The starting design is a 124-residue nanobody modelled against a DUF1934 domain-containing protein from Lachnospiraceae.

Target: MTKEVLVSVRGLQFVDSEVSQAASDEELDQIETICPGEYYYRNNAHYILYEENMEEVDEPVSNMIKLRDKEFCLWKKGPVNVQMVFSEGKKTMTDYFTPFGNILIAMDTREVCVTESEDCIKIHISYGLEANYQFIADCSITIEIKSLAQK

Starting design: QVQLQESGGGLVQAGGSLRLSCTTSGRTDFIIAVSWFRQAPGEEREFVGAINAYDGRLYYADSVKGRFTISRDNAKNTFYLQMNSLKTEDTAVYYCAAYAFKFSGLSIWDYDYWGQGTQVTVSS

Predicted structure:
Amino acid sequence: MTKEVLVSVRGLQFVDSEVSQAASDEELDQIETICPGEYYYRNNAHYILYEENMEEVDEPVSNMIKLRDKEFCLWKKGPVNVQMVFSEGKKTMTDYFTPFGNILIAMDTREVCVTESEDCIKIHISYGLEANYQFIADCSITIEIKSLAQK
Amino acid sequence: QVQLQESGGGLVQAGGSLRLSCTTSGRTDFIIAVSWFRQAPGEEREFVGAINAYDGRLYYADSVKGRFTISRDNAKNTFYLQMNSLKTEDTAVYYCAAYAFKFSGLSIWDYDYWGQGTQVTVSS
Repeated sequence: MTKEVLVSVRGLQFVDSEVSQAASDEELDQIETICPGEYYYRNNAHYILYEENMEEVDEPVSNMIKLRDKEFCLWKKGPVNVQMVFSEGKKTMTDYFTPFGNILIAMDTREVCVTESEDCIKIHISYGLEANYQFIADCSITIEIKSLAQK
Repeated sequence: QVQLQESGGGLVQAGGSLRLSCTTSGRTDFIIAVSWFRQAPGEEREFVGAINAYDGRLYYADSVKGRFTISRDNAKNTFYLQMNSLKTEDTAVYYCAAYAFKFSGLSIWDYDYWGQGTQVTVSS
């Protein structure tokens, strides 16, 4: 893996109609984001740093991914501040702070699949999303961390 | 995308009552709270009150406390502002706003959605 990488994120989301006004049962939000980032390896863990821009906010969100074994940790900092932990077979919880109080977000992680090669790391995460103990969606995420090509 | 529509504005005598409605629709993010704001001509937009969409916790500005009541009807995706003992100072355009968050891929963010406003006029 080179220090300079491309971070590719593709997400699929199945929303429960009782919690939201979901359109169709087979229709999904599919989003693909590609960002430049930095890769580091230390203490038997992969670290990926990248920034994302949001249309709703002029400031970028700073992200740090820590990946070790079957545990994917994500720290977001800036206009959004949250830590999300995806640990295979475990339900993890984090607070999301809002002006109207904290929301307890839960990630019920079913699967974390990691495929590593010399120049690419691919991660697939399957989990259930809850907010304040209410099921929101089944989510599927594919992350690809690819070394930037040499000239 | 949250879409909001206010209704129920109009002309009312001082001391009277009026009920505003805010209907949420469309493909929705996760709504955290619904708030009411008002703006009189030449003045800044003023917070009126809010309801937490999860636990129903209520918040009111001091200027309306005891006179205004916020409620929700989950079956109709509708939020209400009941305004009692109205004063001429309550004359304004009233807006509802939804505070929501979206989770997509590894991205999570929160933002406000605003309705178009409804005019409330209190005559003496």

The binder's CDR3 loop lies against the target's strands, setting its L106 among the target's hydrophobic V9, F72, L74, I141 and I143. Binder A33, A50, N52 and Y99 gather around F100 in a target loop. Every structure and binding effect here is computed, not measured. Replacements are always in the binder, numbered sequentially, and each is judged against the working design, the best so far.

## Design 1

Q: Binder A50 touches target F100, Y99 meets target T98, P99 and F100, and I108 meets target K76 and Y96. Is the A50L, Y99S, I108Y variant a poorer binder?

A: Yes, a far poorer one is predicted, with no reliable pose. Crowding or the loss of Y99's ring could be responsible.

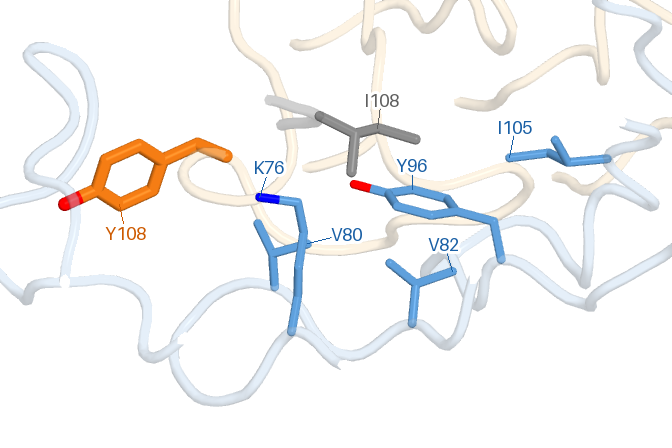
I108Y overlaid on the earlier pose near target K76 and Y96, with the old side chain gray, the new orange and target residues blue. These views use one predicted model apiece and draw its polar contacts as dashes; some don't hold up in repeat predictions, and the text doesn't count them.

## Design 2

Q: Binder W109 rests against target M54 and E56. How would you characterise W109Y?

A: Predicted binding is about unchanged, and W109 stays. Tyrosine keeps only the target M54 contact, while binder Y54 gains a hydrogen bond to target F100's backbone. A smaller ring seems sufficient.

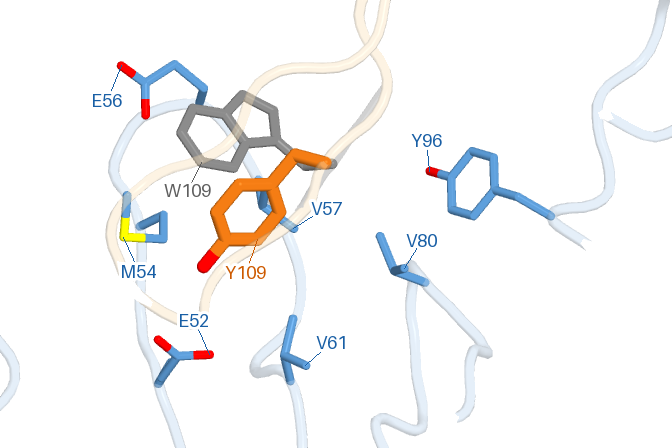
W109Y near target M54 and E56.

## Design 3

Q: Binder R27 grazes target V15, Y99 meets target T98 through F100, and I108 meets target K76 and Y96. What is your verdict on R27E, Y99W and I108L?

A: Unfavourable; predicted binding falls. E27 settles against target V15, W99 loses target T98, and L108 trades target K76 for V82. No single replacement can be blamed yet.

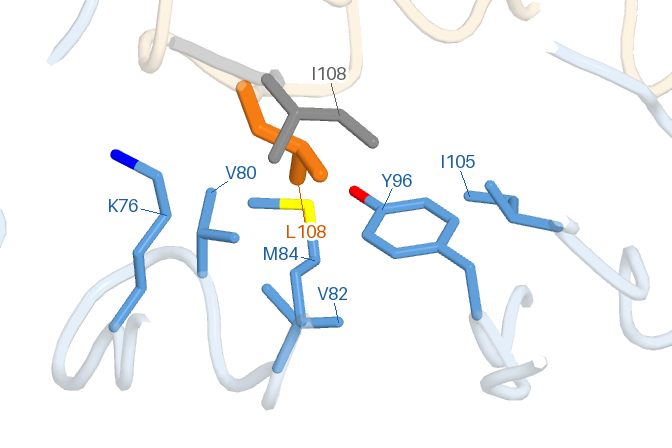
I108L near target K76, V82 and Y96.

## Design 4

Q: Binder Y54 touches target I103 and N132, L106 fills the hydrophobic pocket, and D110 hydrogen-bonds to target Y96. Do Y54N, L106W and D110L make a poorer binder?

A: Yes, predicted binding drops sharply, and no dependable pose emerges. Tryptophan may overfill the pocket, though leucine at 110 also lacks a side chain that can hydrogen-bond.

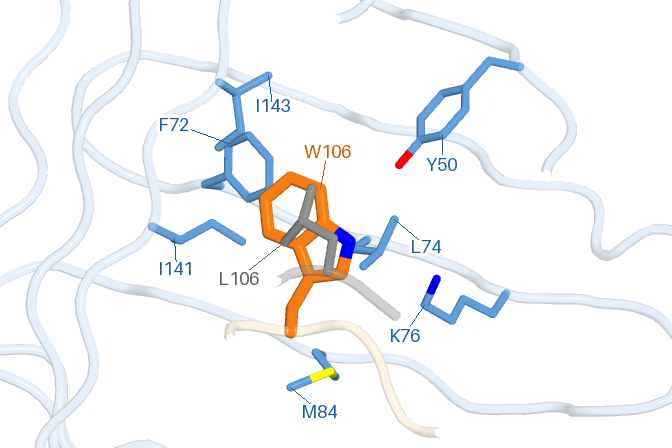
L106W near target F72, L74 and I141.

## Design 5

Q: Binder L106 occupies the pocket, I108 touches target K76 and Y96, and W109 touches target M54 and E56. What follows from L106M, I108Y and W109Y?

A: Severely impaired binding is predicted, with the pose uncertain. Since W109Y was tolerated alone, suspicion falls on the flexible methionine or the bulky ring at 108.

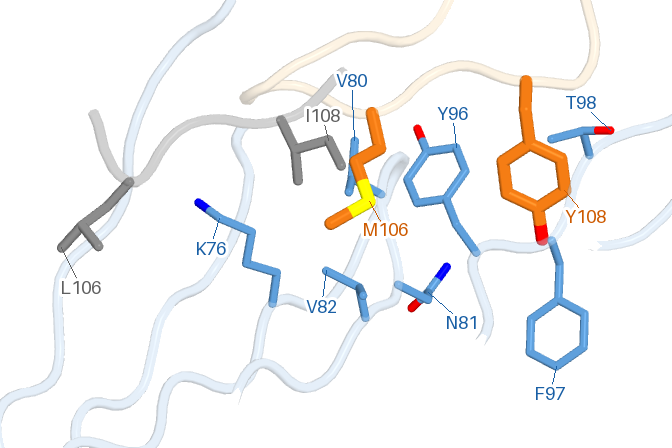
L106M and I108Y overlaid on the earlier pose near target K76, V82 and Y96.

## Design 6

Q: Binder Y59 only brushes target F100. What verdict would you give Y59F?

A: Neutral; predicted binding is roughly flat, and Y59 stays. F59 lies against target F100, and binder K102 gains a salt bridge to target D29, without evident benefit.

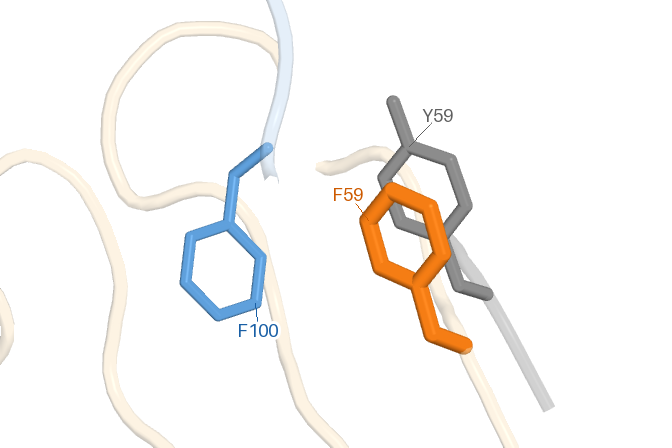
Y59F beside target F100.

## Design 7

Q: Binder Y54 touches target I103 and N132, F103 meets target Q13, M84, Y127 and L129, and L106 sits in the pocket. Is the Y54L, F103L, L106E variant a poorer binder?

A: Yes, it is predicted to be much poorer and cannot be placed reliably. Burying glutamate's charge among hydrophobic side chains is a likely cost, although its effect is not isolated.

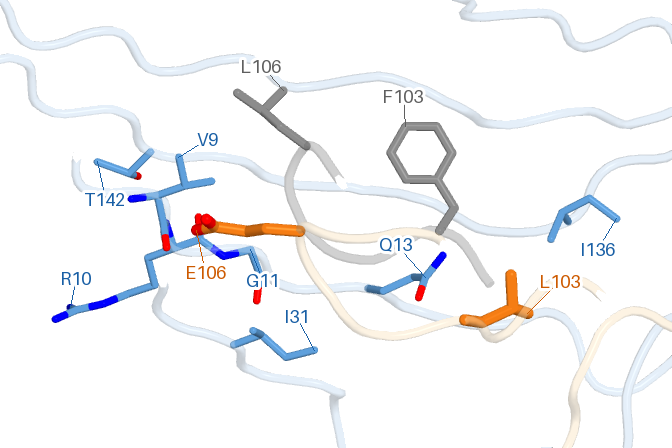
L106E and F103L overlaid on the earlier pose near target V9, Q13 and I136.

## Design 8

Q: Binder Y111 makes no lasting target contact. How would you characterise Y111I?

A: Predicted binding improves, and this becomes the working design. I111 touches target E56, binder K102 forms a salt bridge with that glutamate, and binder F101 reaches target Y96 and I105, while some other contacts lapse. The smaller side chain may let CDR3 settle more comfortably.

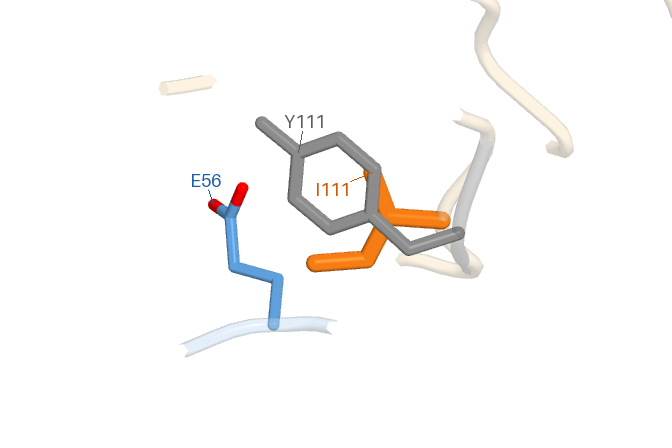
Y111I beside target E56.

## Design 9

Q: Binder D112 has no consistent partner on the target. What is your verdict on D112Y?

A: Favourable; predicted binding rises, and the replacement is kept. Binder Y112 and I32 both meet target F100, and binder Y113 hydrogen-bonds to target E56. A ring probably suits the neighbouring phenylalanine better than a carboxylate does.

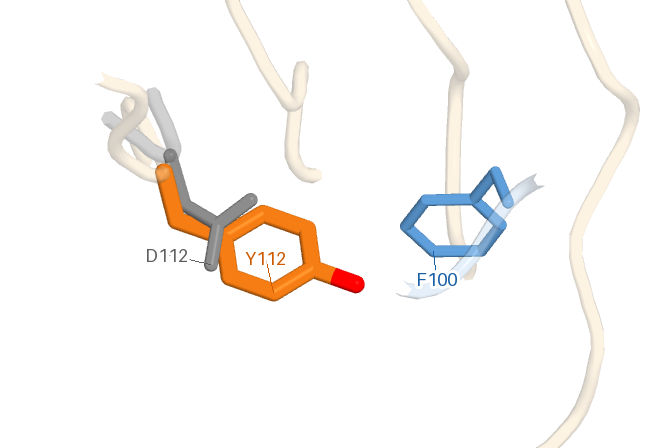
D112Y beside target F100.

## Design 10

Q: Binder F103 now touches target Q13, V15, L129, I136 and A137. Is the F103I variant a poorer binder?

A: No, it is predicted to be about equivalent, and the working design stands. Isoleucine touches less but retains target L129 and a backbone hydrogen bond to target Q13, which may be all this position needs.

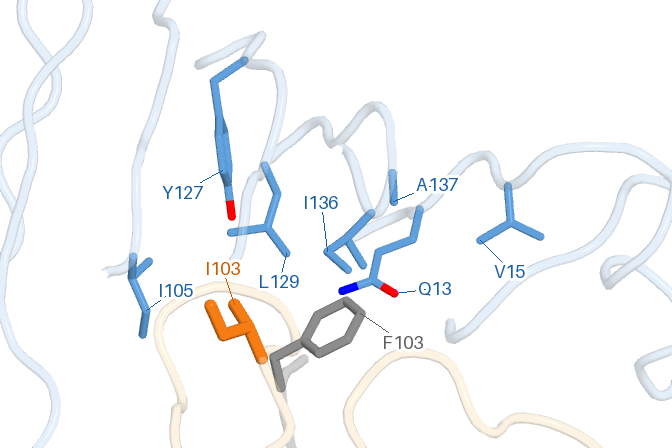
F103I near target Q13, L129 and I136.

## Design 11

Q: Binder F30 touches target A131, Q134 and I136, Y54 hydrogen-bonds to target N132's backbone, and D110 to target Y96. What follows from F30L, Y54H and D110S?

A: Improved binding is predicted, and all three carry forward. L30 keeps target I136, H54 barely reaches target N132, and S110 preserves the hydrogen bonds to target Y96. Binder R27 gains target V15 and I136, and binder K102 pairs with target E55. Shedding a negative charge near an acidic target loop may help, but the credit cannot be divided.

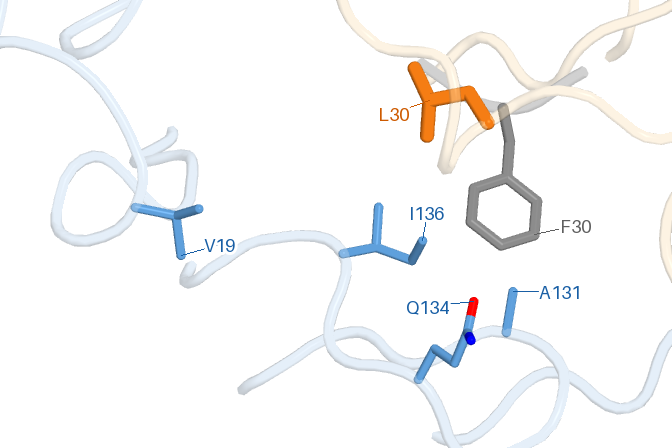
F30L near target A131, Q134 and I136.

## Design 12

Q: Binder Y99 lies against target P99 and F100. What verdict would you give Y99W?

A: Unfavourable; predicted binding goes down. Tryptophan touches the same residues, so the contacts do not explain the loss. The result suggests that Y99W also hurt design 3.

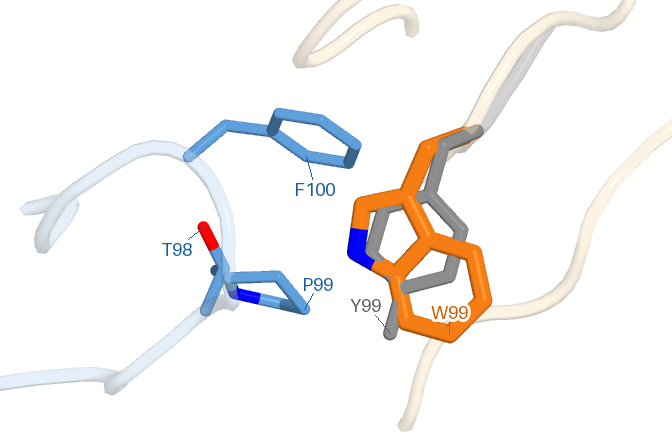
Y99W near target T98, P99 and F100.

## Design 13

Q: Binder Y59 now touches target F100 and hydrogen-bonds to its backbone, I108 meets target V82 and Y96, and Y112 grazes target E56 and F100. Do Y59D, I108V and Y112F make a poorer binder?

A: Yes, a poorer one is predicted. D59 loses steady contact, V108 meets target M84 and Y96, and F112 rests on target F100. Losing Y59's ring and hydrogen bond is one plausible cause.

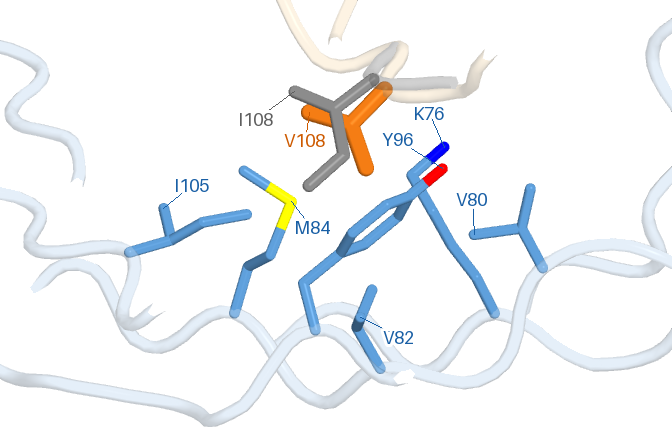
I108V near target V82, M84 and Y96.

## Design 14

Q: Binder S107 hydrogen-bonds to target E52. How would you characterise S107D?

A: Predicted binding is essentially unchanged, and serine stays. Aspartate touches target M54 and forms a salt bridge with target K76, but sits near the like charge of target E52. Binder G105 and L106 also lose backbone hydrogen bonds, so gains and losses may cancel.

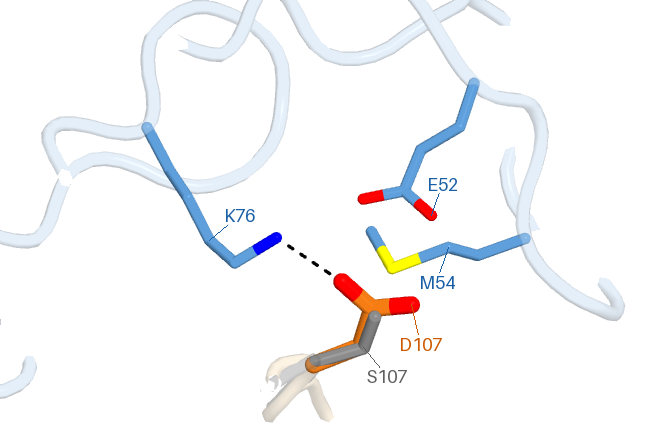
S107D near target E52, M54 and K76.

## Design 15

Q: With binder S107 still bonded to target E52, what is your verdict on S107G?

A: Neutral; predicted binding hardly moves, and the working design stands. Glycine only skims target E52, M54 and K76, suggesting that serine's hydrogen bond is dispensable.

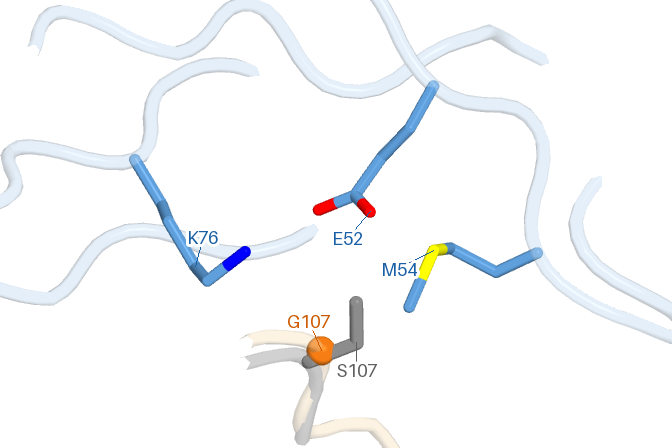
S107G near target E52, M54 and K76.

## Design 16

Q: Binder R27 contacts target V15 and I136, L106 fills the pocket, and I111 touches target E56. Is the R27G, L106T, I111Y variant a poorer binder?

A: Yes, predicted binding is far weaker. G27's backbone bonds to target S20, T106 touches target V9, L74 and I141 but misses target F72, F86 and I143, and Y111 still meets target E56. Small, polar threonine probably underfills the pocket, though removing R27 and reversing design 8 may also cost.

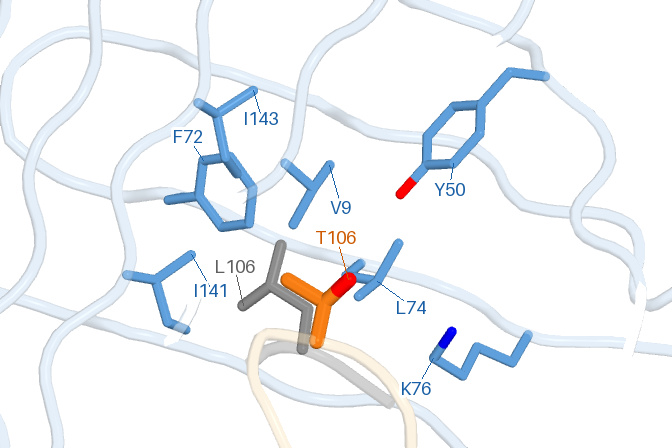
L106T near target V9, F72, L74 and I141.

## Design 17

Q: Binder H54 grazes target N132, F103 meets target Q13, L129, I136 and A137, and S104 brushes target Q13 and I31. What follows from H54Y, F103I and S104R?

A: Predicted binding improves, and all three are kept. Y54 lies against target I103, N132 and Q134, binder I103 holds target Q13 and L129, and R104 rests on target I31, although binder G105 and L106 lose backbone hydrogen bonds. F103I alone was neutral earlier, so added packing at 54 or 104 is the likelier source.

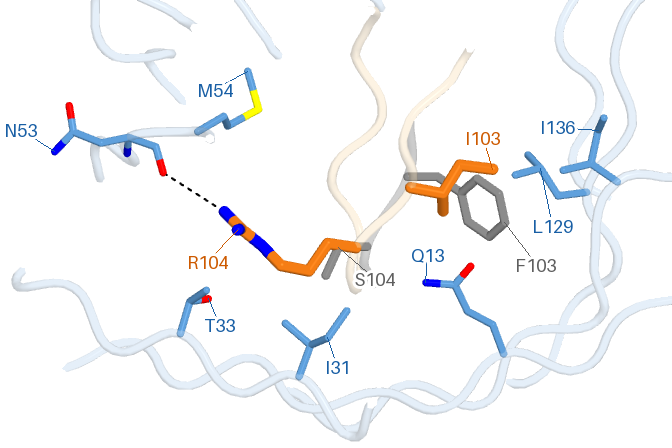
F103I and S104R near target Q13, I31 and L129.

## Design 18

Q: Binder D29 skims target F135 and I136, R104 touches target I31, and L106 occupies the pocket. What verdict would you give D29G, R104S and L106Y?

A: Strongly unfavourable; predicted binding falls steeply. G29 and S104 make only glancing contact. Y106 hydrogen-bonds to target Y50 but loses target F72 and F86, and binder I108 leaves target Y96 and I105. The larger ring may displace the loop, with the other replacements possibly contributing.

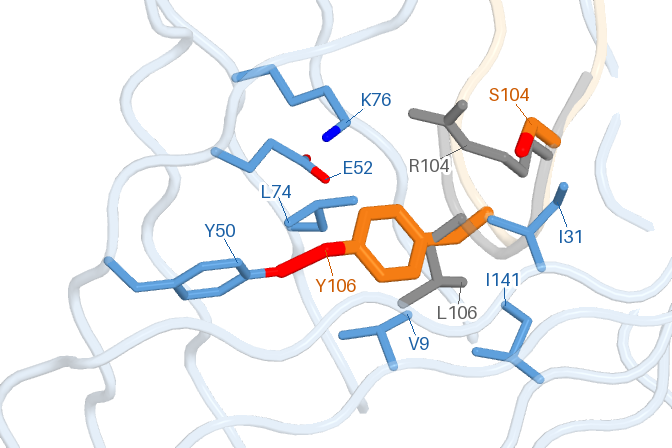
L106Y and R104S near target I31, Y50 and L74.

## The overall best

Design 17 ranks highest, with predicted binding far better than the start's. It carries F30L, F103I, S104R, D110S, Y111I and D112Y, and its modelled interface is confident.

Final design: QVQLQESGGGLVQAGGSLRLSCTTSGRTDLIIAVSWFRQAPGEEREFVGAINAYDGRLYYADSVKGRFTISRDNAKNTFYLQMNSLKTEDTAVYYCAAYAFKIRGLSIWSIYYWGQGTQVTVSS

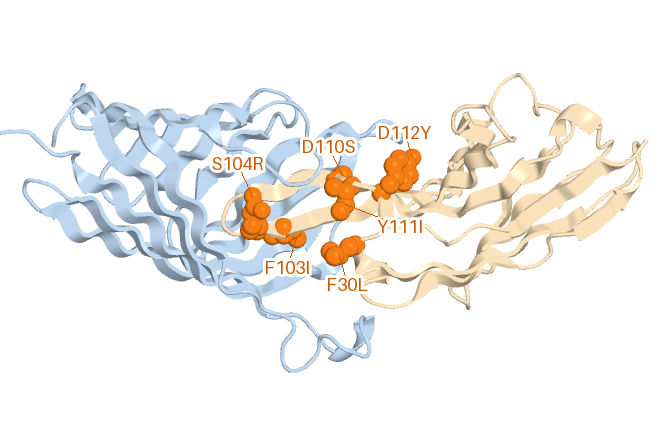
The whole final complex, with the target pale blue, the binder pale orange and side chains that differ from the start as orange spheres.

## What this target wants

The predictions favour leucine at binder 106, in the pocket lined by target F72, L74, F86, I141 and I143. Every design replacing it fares far worse, though each also changes other positions. Around target F100 they favour tyrosine over tryptophan at binder 99, an aromatic ring at 59, and tyrosine over aspartate at 112, although that last contact does not persist.

They also favour isoleucine over tyrosine at binder 111, beside target E56. Serine at binder 110 bonding to target Y96, tyrosine at 54, leucine at 30 and arginine at 104 are supported only in combination. There is latitude at binder 103 (phenylalanine or isoleucine), 107 (serine, glycine or aspartate) and 109 (tryptophan or tyrosine).

The predictions argue against charged, small polar or aromatic side chains in the pocket, and, less certainly, against a bulky ring at binder 108 or stripping the rings that surround target F100.